# Antibody Fv design against a bacterial DUF2442 domain-containing protein

The target is a bacterial DUF2442 domain-containing protein.

Target sequence: MIEEVGATNLHFVGNTLCIFLSDGREISVAIDQVEWLDWLAKATPEQRAKWSLEPGGFAIYWEDLDDGIEVRHLLGMQPIA

Starting Fv, with heavy chain (HC) and light chain (LC) each numbered sequentially: VH: QVQLVQSGAEVKKPGSSVKVSCKASGGDLTYKIISWVRQAPGQGLEWMGWILPSKGLTNYAQKFQGRVIITADESSNTAYMELNSLKSEDTAVYYCAKDRRSFFGLDYDNYILIFSIWGQGTMVTVSS VL: DIVLTQTPLSLPVSLGDQASISCRSSQSLVNSYGDSYLHWYLQKPGQSPKLLIYKASIRRSGVPDRFSGSGSGTDFTLKISRVEAEDLGVYFCSQGINGPTVTFGAGTKLELK

This is the structural model for those sequences.
């Protein structure tokens, strides 16, 4: 189940990261309120926009920031949105 | 861009200690796993241990347990590796390396330990 | 500890050749999610190692598509479809599947004939 669901797209609304999933769900994360996402919260809009999907959308990676998010870890979090 | 810059080369006598620094720029080390890896002349890579500064958590390779101390100073964004009781066999280039992702869980069974950024290396020569 | 055995230890080539490097693990590198936690680094002469491929087959951004990784479980292969001069150096495989420890293969030196 977790390995079958991947990210397909994302966008930001202010400091909220919105991720679209392959099963039709959307996850919203307030990146300025999550300590381990501080690297993304501090990034400029231009840096945040430079993301890529790893195969199957299992992760989203920001190469210029040298960091990323695995979708399965978001699915295991307490509900934020 | 994230970079790791290490302290300069050192020449040490057997029985002494060395402390190598690894300063990060372009990124904060607080939630990053920083590993230390060494390479003796003409040899392969040997993992020594890592630190997660946010939790003060370290893990050392069995071979170095009791001789290596890995620390971090979050205010200076710098990790350190200290190797004690040096022997000639410790002559090597010492690298620091950053894991590809920030550590975000409390669970070790899912982390990958993929070294995305490496320091330039620090030559430590142990000779009498 | 998990042992990674690389073959060959030295691989002489001509520019334009296909190259193939093997890494065999003493234990399965498949985690509970089905991922193979085998990674490849290139160390060019006088430089630090650089990540090429992670999780067996995923190229790091900026790595040319002439590099490909394959394999699962215990047997892994790195292929270079047409060797260029900038590809020369020592290739290391690594694993960290059962953290907290990491091991490396002994390295394969890709060099000109």
């Amino acid at each position: 189940m977790i390995e079958e669901v991947g990210a397909t797209n994302l966008h930001f609304v202010g400091n909220t990261l919105c991720i679209f999933l392959s099963d039709g769900r959307e996850i919203s994360v307030a990146i300025d309120q999550v300590e381990w996402l501080d690297w993304l919260a501090k990034a400029t809009p231009e840096q945040r926009a430079k993301w890529s999907l790893e195969p199957g959308g299992f992760a989203i990676y920001w190469e210029d920031l040298d960091d990323g998010i695995e979708v399965r870890h978001l699915l295991g979090m307490q509900p934020i949105a | 861009q994230v970079q790791l810059v290490q302290s300069g080369a050192e020449v040490k006598k057997p029985g002494s200690s060395v402390k190598v620094s690894c300063k990060a720029s372009g990124g904060d080390l607080t939630y990053k796993i920083i590993s230390w890896v060494r390479q003796a002349p003409g040899q392969g890579l040997e993992w020594m241990g890592w630190i997660l500064p946010s939790k003060g958590l370290t893990n050392y390779a069995q071979k170095f347990q009791g001789r290596v101390i890995i620390t971090a100073d979050e205010s200076s964004n710098t990790a350190y590796m200290e190797l004690n009781s040096l022997k000639s066999e410790d002559t090597a280039v010492y690298y620091c390396a950053k894991d590809r992702r920030s550590f975000f869980g409390l669970d070790y069974d899912n982390y990958i330990l993929i070294f995305s950024i490496w320091g330039q290396g620090t030559m430590v020569t142990v000779s009498s | 500890d998990i042992v990674l055995t690389q073959t060959p230890l030295s691989l002489p080539v001509s520019l334009g050749d296909q190259a193939s490097i093997s890494c065999r693990s003493s234990q399965s590198l498949v985690n509970s999610y089905g991922d193979s936690y085998l990674h490849w680094y290139l160390q060019k002469p006088g430089q630090s190692p650089k990540l090429l491929i992670y999780k067996a087959s995923i190229r790091r951004s900026g790595v040319p598509d002439r590099f490909s990784g394959s394999g699962s479980g215990t047997d892994f292969t790195l292929k270079i479809s047409r060797v260029e001069a900038e590809d020369l150096g020592v290739y290391f495989c690594s694993q960290g599947i059962n953290g907290p420890t990491v091991t490396f293969g002994a390295g394969t030196k890709l060099e000109l004939k």

All structures and binding outcomes here come from computation, and none has been measured.

## HC CDR3 and the target strands

Round 1 tests HC R101T + LC Y54F, which ranks about level with the starting design, the initial baseline. HC Arg101 forms a salt bridge with target Glu70, whereas threonine only grazes target Asp67 and Gly68. Removing the hydroxyl of LC Tyr54, a framework residue, removes its hydrogen bond to target Glu54. Neither polar contact appears essential, and the baseline stays.

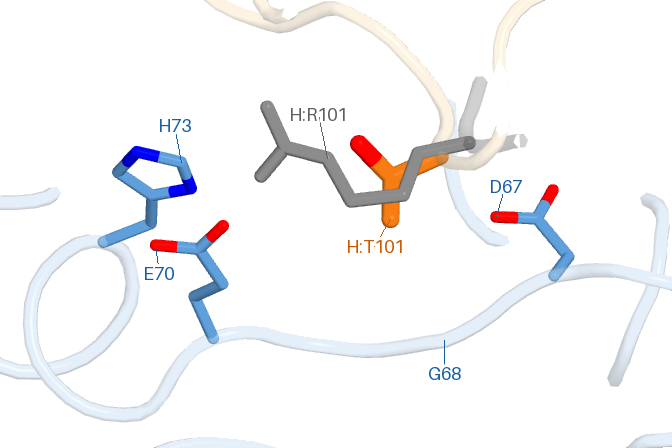
HC R101T near target Asp67, Gly68 and Glu70, with the old side chain in gray, the new one in orange and target residues in blue. Dashes in these pictures mark polar contacts in a single prediction; the discussion ignores those that don't recur across predictions.

In round 2, HC K98A + S102N is predicted to impair binding severely. In the baseline, HC Lys98 makes a salt bridge with target Asp66 and a hydrogen bond to its backbone, while HC Ser102 hydrogen-bonds to target Asp67. The variant cannot be placed reliably, so its contacts are unknown. Disturbing the partners of both aspartates plausibly unseats the loop.

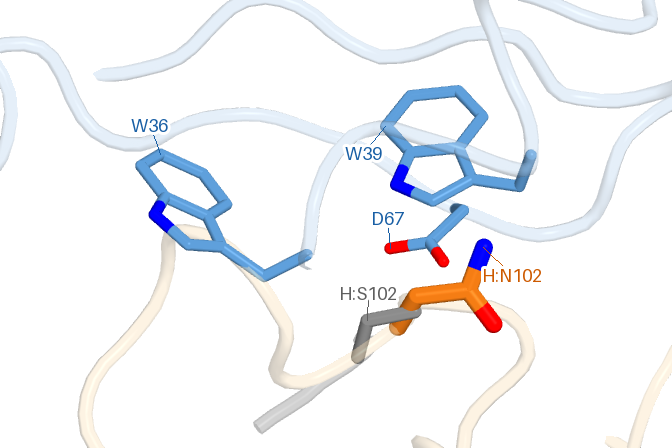
HC S102N, overlaid on the earlier pose, with target Trp36, Trp39 and Asp67.

Round 3 introduces HC D99H + R101F, and the predicted effect is positive. HC Phe101 trades the salt bridge with target Glu70 for packing against target Ala59, Tyr61, Gly68 and Glu70. A flat ring probably suits this strand surface, where the small alanine and glycine leave room. HC His99 makes no lasting contact, but it removes a negative charge near target Asp66 and may share the credit. Elsewhere, HC Tyr31 reaches target Trp36, and LC Lys55 loses its bridge to target Glu70. Both changes enter the baseline.

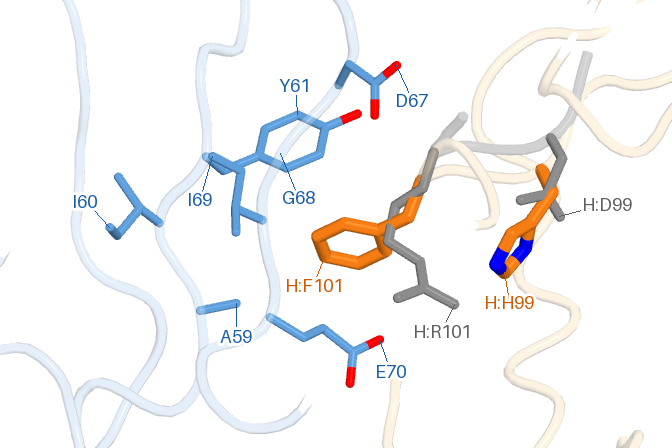
HC R101F and D99H with target Ala59, Tyr61, Gly68 and Glu70.

With HC F101M + Y108N in round 4, the ranking is essentially unchanged. Methionine still covers target Ala59, Tyr61 and Gly68, suggesting that a flexible nonpolar chain can stand in for the ring. HC Tyr108 rests against target His73, while asparagine only brushes target Arg72. The baseline is retained.

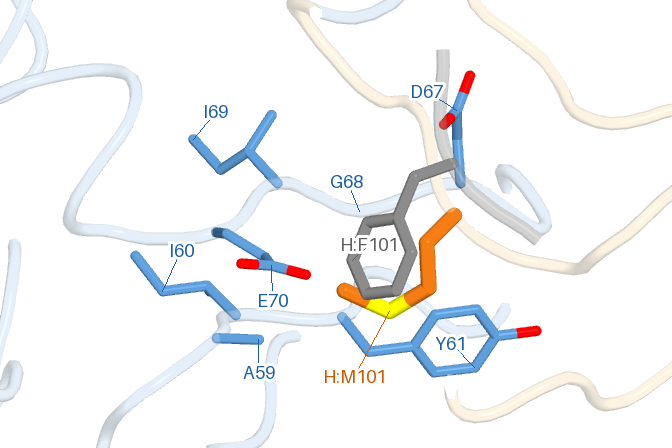
HC F101M beside target Ala59, Tyr61 and Gly68.

## The loops facing target Trp36 and Arg72

The calculation disfavors round 5, HC Y31L + F101M + F104E + N110L. In CDR1, HC Leu31 touches target Asp38 in place of the tyrosine's contacts with target Glu35 and Trp36. HC Glu104 stays against target Trp36 but loses Met77, and it brings negative charge to an already acidic protein. HC Met101 now reaches only target Gly68 and Glu70, and HC position 110 lets go of target Arg72. Since methionine was tolerated in round 4, the other changes are the likelier causes.

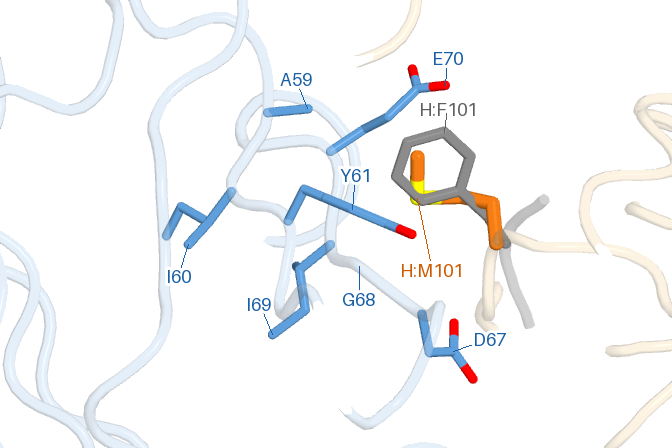
HC F101M with target Tyr61, Gly68 and Glu70.

Round 6 combines HC L29I + I112V + LC Y37V + T101S, and the variant is predicted to bind more tightly. None of the new side chains engages the target consistently. Of the old ones, HC Ile112 skims target Glu70 and Arg72, and LC Tyr37 skims the same arginine. The contacts do not explain the gain, which may arise from loop shape. All four changes are carried forward.

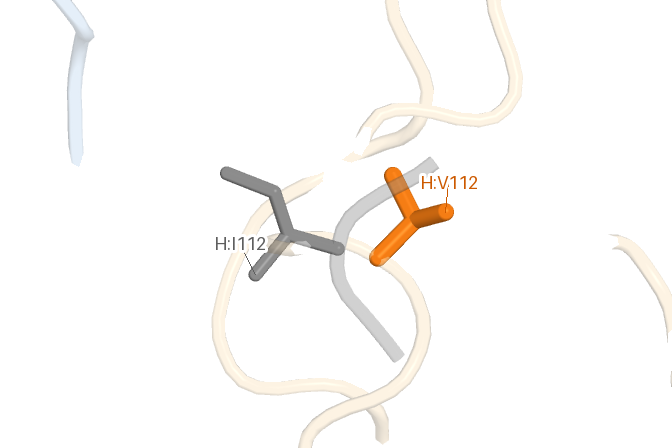
HC I112V, with the old binder overlaid on the new pose and no target residue close enough to draw.

HC F104Y + LC D35S ranks far lower in round 7. HC Phe104 lies against target Trp36, His73 and Met77, but tyrosine keeps only the tryptophan, perhaps because its hydroxyl fits poorly there. In LC CDR1, serine cannot replace the salt bridge from Asp35 to target Arg72. Either loss could account for the drop.

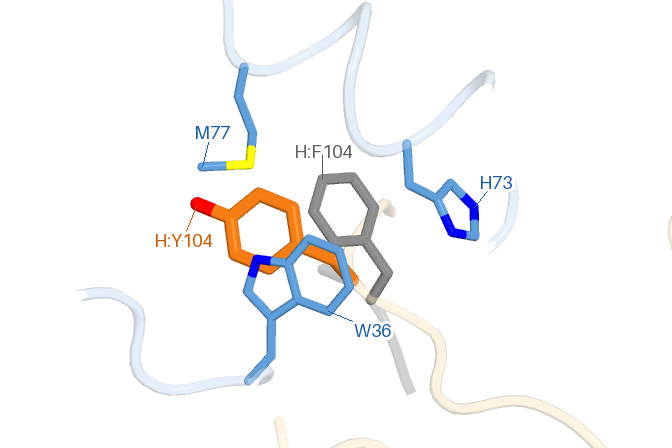
HC F104Y among target Trp36, His73 and Met77.

## HC positions 99 and 101 near target Glu70

For round 8, HC I29L + H99D + F101R + LC S101P, the predicted effect is negative. HC Arg101 regains the salt bridge to target Glu70, hydrogen-bonds to the backbone of target Gly68 and lies along Tyr61 and Ile69, but misses Ala59. HC Asp99 returns an acid to the vicinity of target Asp66, and the other two positions make no stable contact. Extra polar bonds thus do not guarantee a higher rank, possibly because burying them costs contact with water.

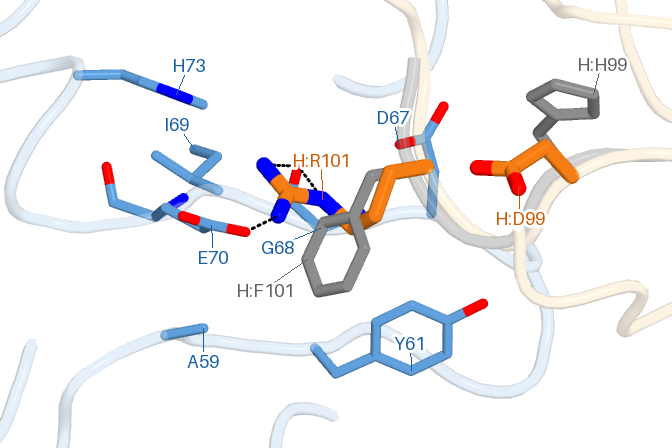
HC F101R and H99D with target Tyr61, Gly68, Ile69 and Glu70.

Round 9, HC H99D + F101R + Y108E + L113G, is predicted to bind much more weakly. HC Arg101 again pairs with target Glu70, but it loses the ring's packing and approaches the like charge of target Arg72. The other changed positions have no regular contact before or after. Added negative charge and a more flexible CDR3 could both contribute.

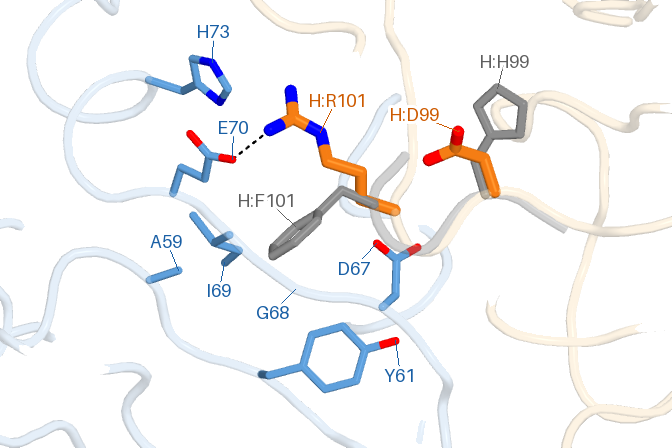
HC F101R and H99D with target Tyr61, Gly68 and Glu70.

Round 10 makes HC Y31H + H99D + F101L + LC V37L and ranks below the baseline. HC His31 preserves contact with target Glu35, and LC position 37 stays clear of the target. HC Leu101 covers target Tyr61, Gly68 and Glu70 but not Ala59, while HC Asp99 again sits at the edge of target Asp66. Reduced coverage and charge repulsion are both plausible causes.

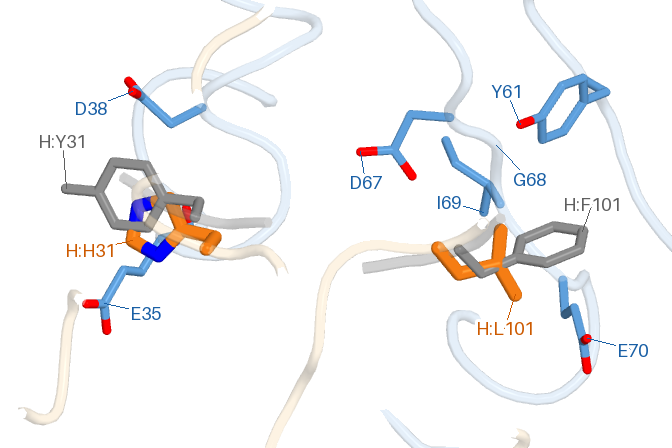
HC F101L and Y31H with target Glu35, Tyr61, Gly68 and Glu70.

## The LC contact surface and HC CDR3

In round 11, LC D35L + Y54T is strongly disfavored by the calculation. LC Leu35 gives up the salt bridge with target Arg72 and settles against target Pro55 and Phe58, while LC Thr54 loses both the packing and the hydrogen bond with target Glu54. Contacts shift across both chains, suggesting that the Fv has moved. Phenylalanine was tolerated at LC position 54 in round 1, so the ring may matter more than its hydroxyl.

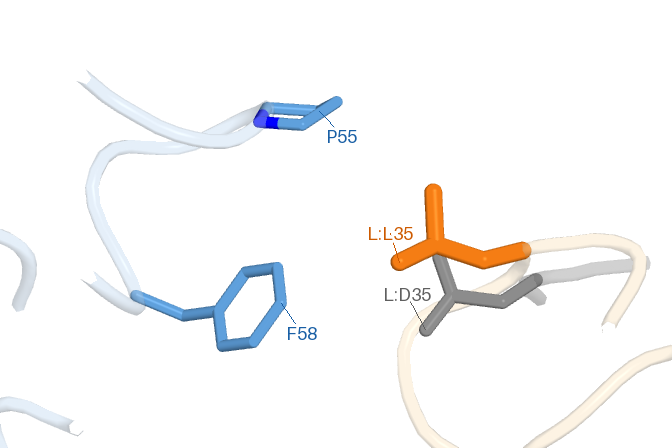
LC D35L near target Pro55 and Phe58, with the old binder overlaid on the new pose.

A large negative effect is predicted for round 12, HC D28T + F101L + F104Q + D109Q. HC Thr28 escapes repulsion from target Asp38 but forfeits a salt bridge to target Lys42. HC Leu101 retains only target Gly68 and Glu70, and HC Gln104 loses target Met77 despite gaining a hydrogen bond to the backbone of target His73. HC position 109 remains out of contact. LC Arg60 and Ser61 also release target Glu63, so the damage seems to be spread widely.

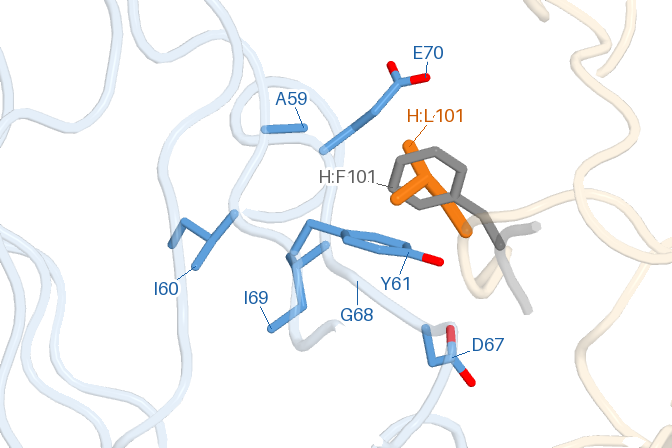
HC F101L beside target Ala59, Tyr61, Gly68 and Glu70.

Round 13 applies HC L113I + LC G99A, which is predicted to improve binding. Neither CDR3 position holds a contact with the target before or after. However, HC Phe103 now nestles against target Trp36 and His73, while HC Phe104 draws back from that histidine. The changes may act indirectly by repositioning the loop, and both join the baseline.

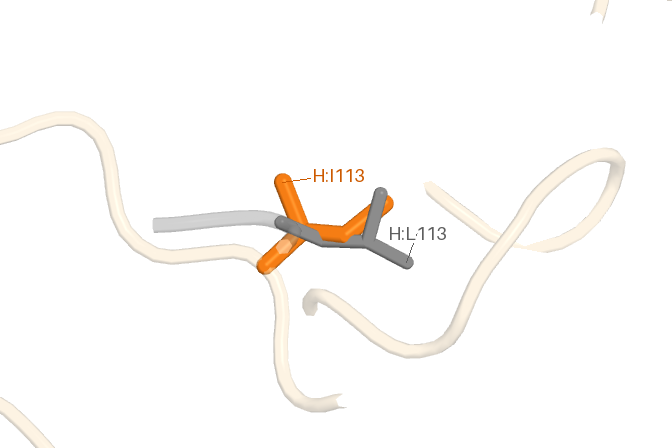
HC L113I, with no target residue close enough to draw.

The round 14 variant, HC F101R + F103D, ranks much lower. HC Arg101 bridges to target Glu70 but abandons Ala59, Tyr61 and Gly68. HC Asp103 remains beside target Trp36 and adds hydrogen bonds to target His73 and the Glu70 backbone. These polar contacts apparently cannot compensate for two lost aromatic rings.

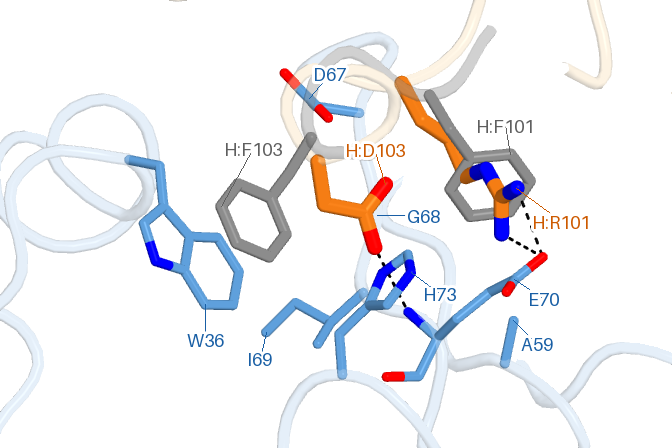
HC F101R and F103D with target Trp36, Gly68, Glu70 and His73.

## Around target Trp36 and the Glu63–Asp67 segment

Round 15 changes HC CDR1 through Y31Q + K32N, and predicted binding is far weaker. HC Tyr31 spans target Glu35, Trp36 and Asp38, whereas glutamine makes only glancing contacts. HC Lys32 leans on target Trp39 and forms a salt bridge with target Asp67, but the shorter, neutral asparagine offers just a hydrogen bond to that aspartate. HC Arg100 and Phe101 also lose interactions with target Tyr61, so CDR1 may help seat CDR3.

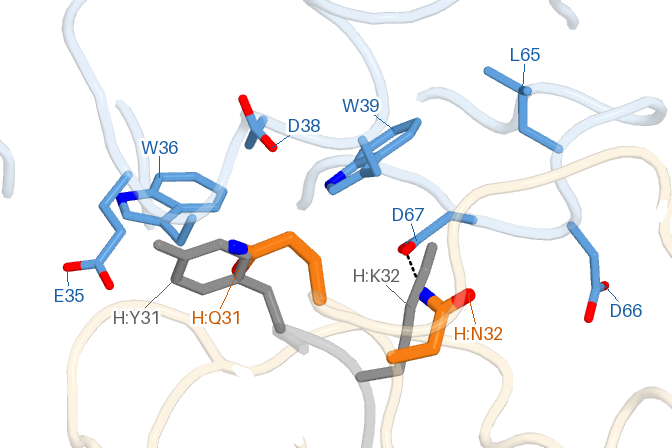
HC Y31Q and K32N with target Glu35, Trp36, Trp39 and Asp67.

In round 16, HC F103L + F104H + LC Y33P + S61R is predicted to impair binding. HC Leu103 leaves target Trp36 and His73, and HC His104 takes over, hydrogen-bonding to the latter. LC Pro33 loses most of the tyrosine's contact with target Arg72, and the salt bridge from LC Asp35 to that arginine disappears. LC Arg61 stays against target Glu63 and adds a hydrogen bond to target Ser52. The losses appear to outweigh the new bonds.

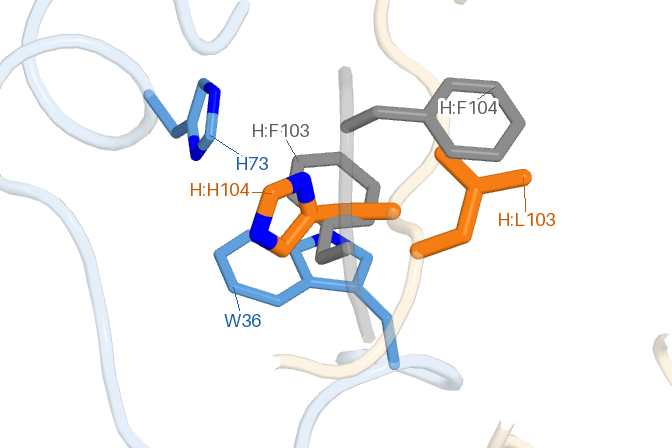
HC F103L and F104H next to target Trp36 and His73.

Round 17, HC S116N + LC S61D, is heavily disfavored by the calculation. HC Ser116 hydrogen-bonds to target Asp66, but asparagine bonds to target Tyr61 instead. In LC CDR2, Asp61 turns a neutral contact with target Glu63 into a likely repulsion. HC Phe103 also loses its hold on target Trp36 and His73.

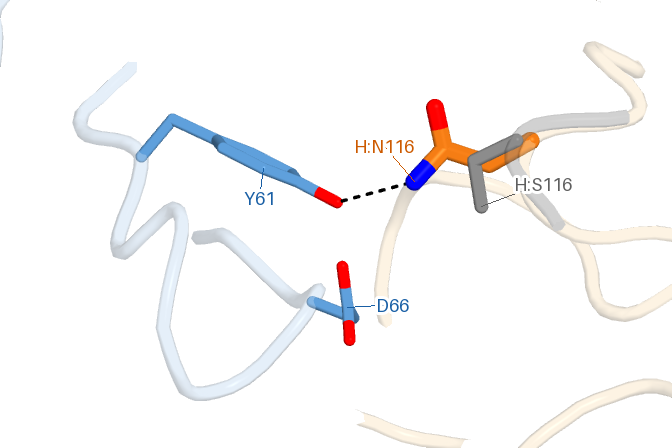
HC S116N with target Tyr61 and Asp66.

## The interface as a whole

The best design is that of round 13, carrying HC L29I + D99H + R101F + I112V + L113I and LC Y37V + G99A + T101S. It ranks far above the start, and its interface is predicted with confidence.

Final sequence: VH: QVQLVQSGAEVKKPGSSVKVSCKASGGDITYKIISWVRQAPGQGLEWMGWILPSKGLTNYAQKFQGRVIITADESSNTAYMELNSLKSEDTAVYYCAKHRFSFFGLDYDNYVIIFSIWGQGTMVTVSS VL: DIVLTQTPLSLPVSLGDQASISCRSSQSLVNSYGDSVLHWYLQKPGQSPKLLIYKASIRRSGVPDRFSGSGSGTDFTLKISRVEAEDLGVYFCSQGINAPSVTFGAGTKLELK

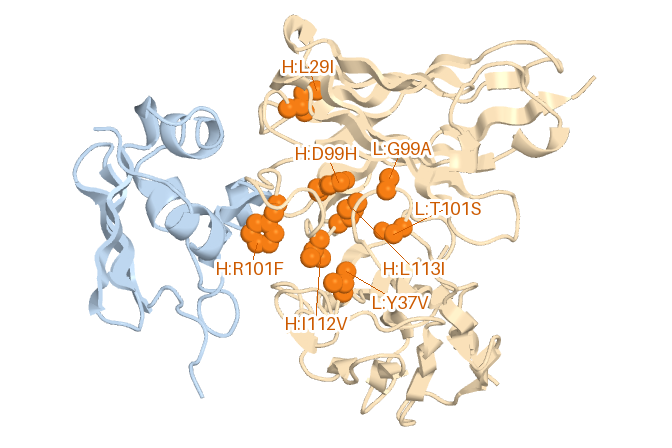
The final complex, with the target in pale blue, the binder in pale orange and side chains that differ from the start as orange spheres.

Because every round combines changes, preferences at single positions remain inferences. The predictions favor basic and hydrogen-bonding side chains along the target's acidic surface. HC Lys98, HC Ser116 and LC Arg60 meet target Asp66, HC Lys32 and Ser102 meet target Asp67, and HC Arg100 bridges target Glu54 and Glu63. Target Arg72 calls for the opposite charge, supplied by LC Asp35, with LC Tyr33 alongside.

The predictions also favor broad nonpolar coverage of target Ala59, Tyr61 and Gly68 from HC position 101, by phenylalanine or possibly methionine. Around target Trp36 they prefer HC Tyr31, Phe103 and Phe104, and beside target Glu54 an aromatic ring at LC position 54. Small changes away from the contact surface can also help.

The calculation generally disfavors new acids, as at HC positions 99, 103 and 104 and LC position 61. It also disfavors removing the partners of target Asp66, Asp67 and Arg72, and giving up well-seated aromatic rings in the HC loops for extra polar bonds.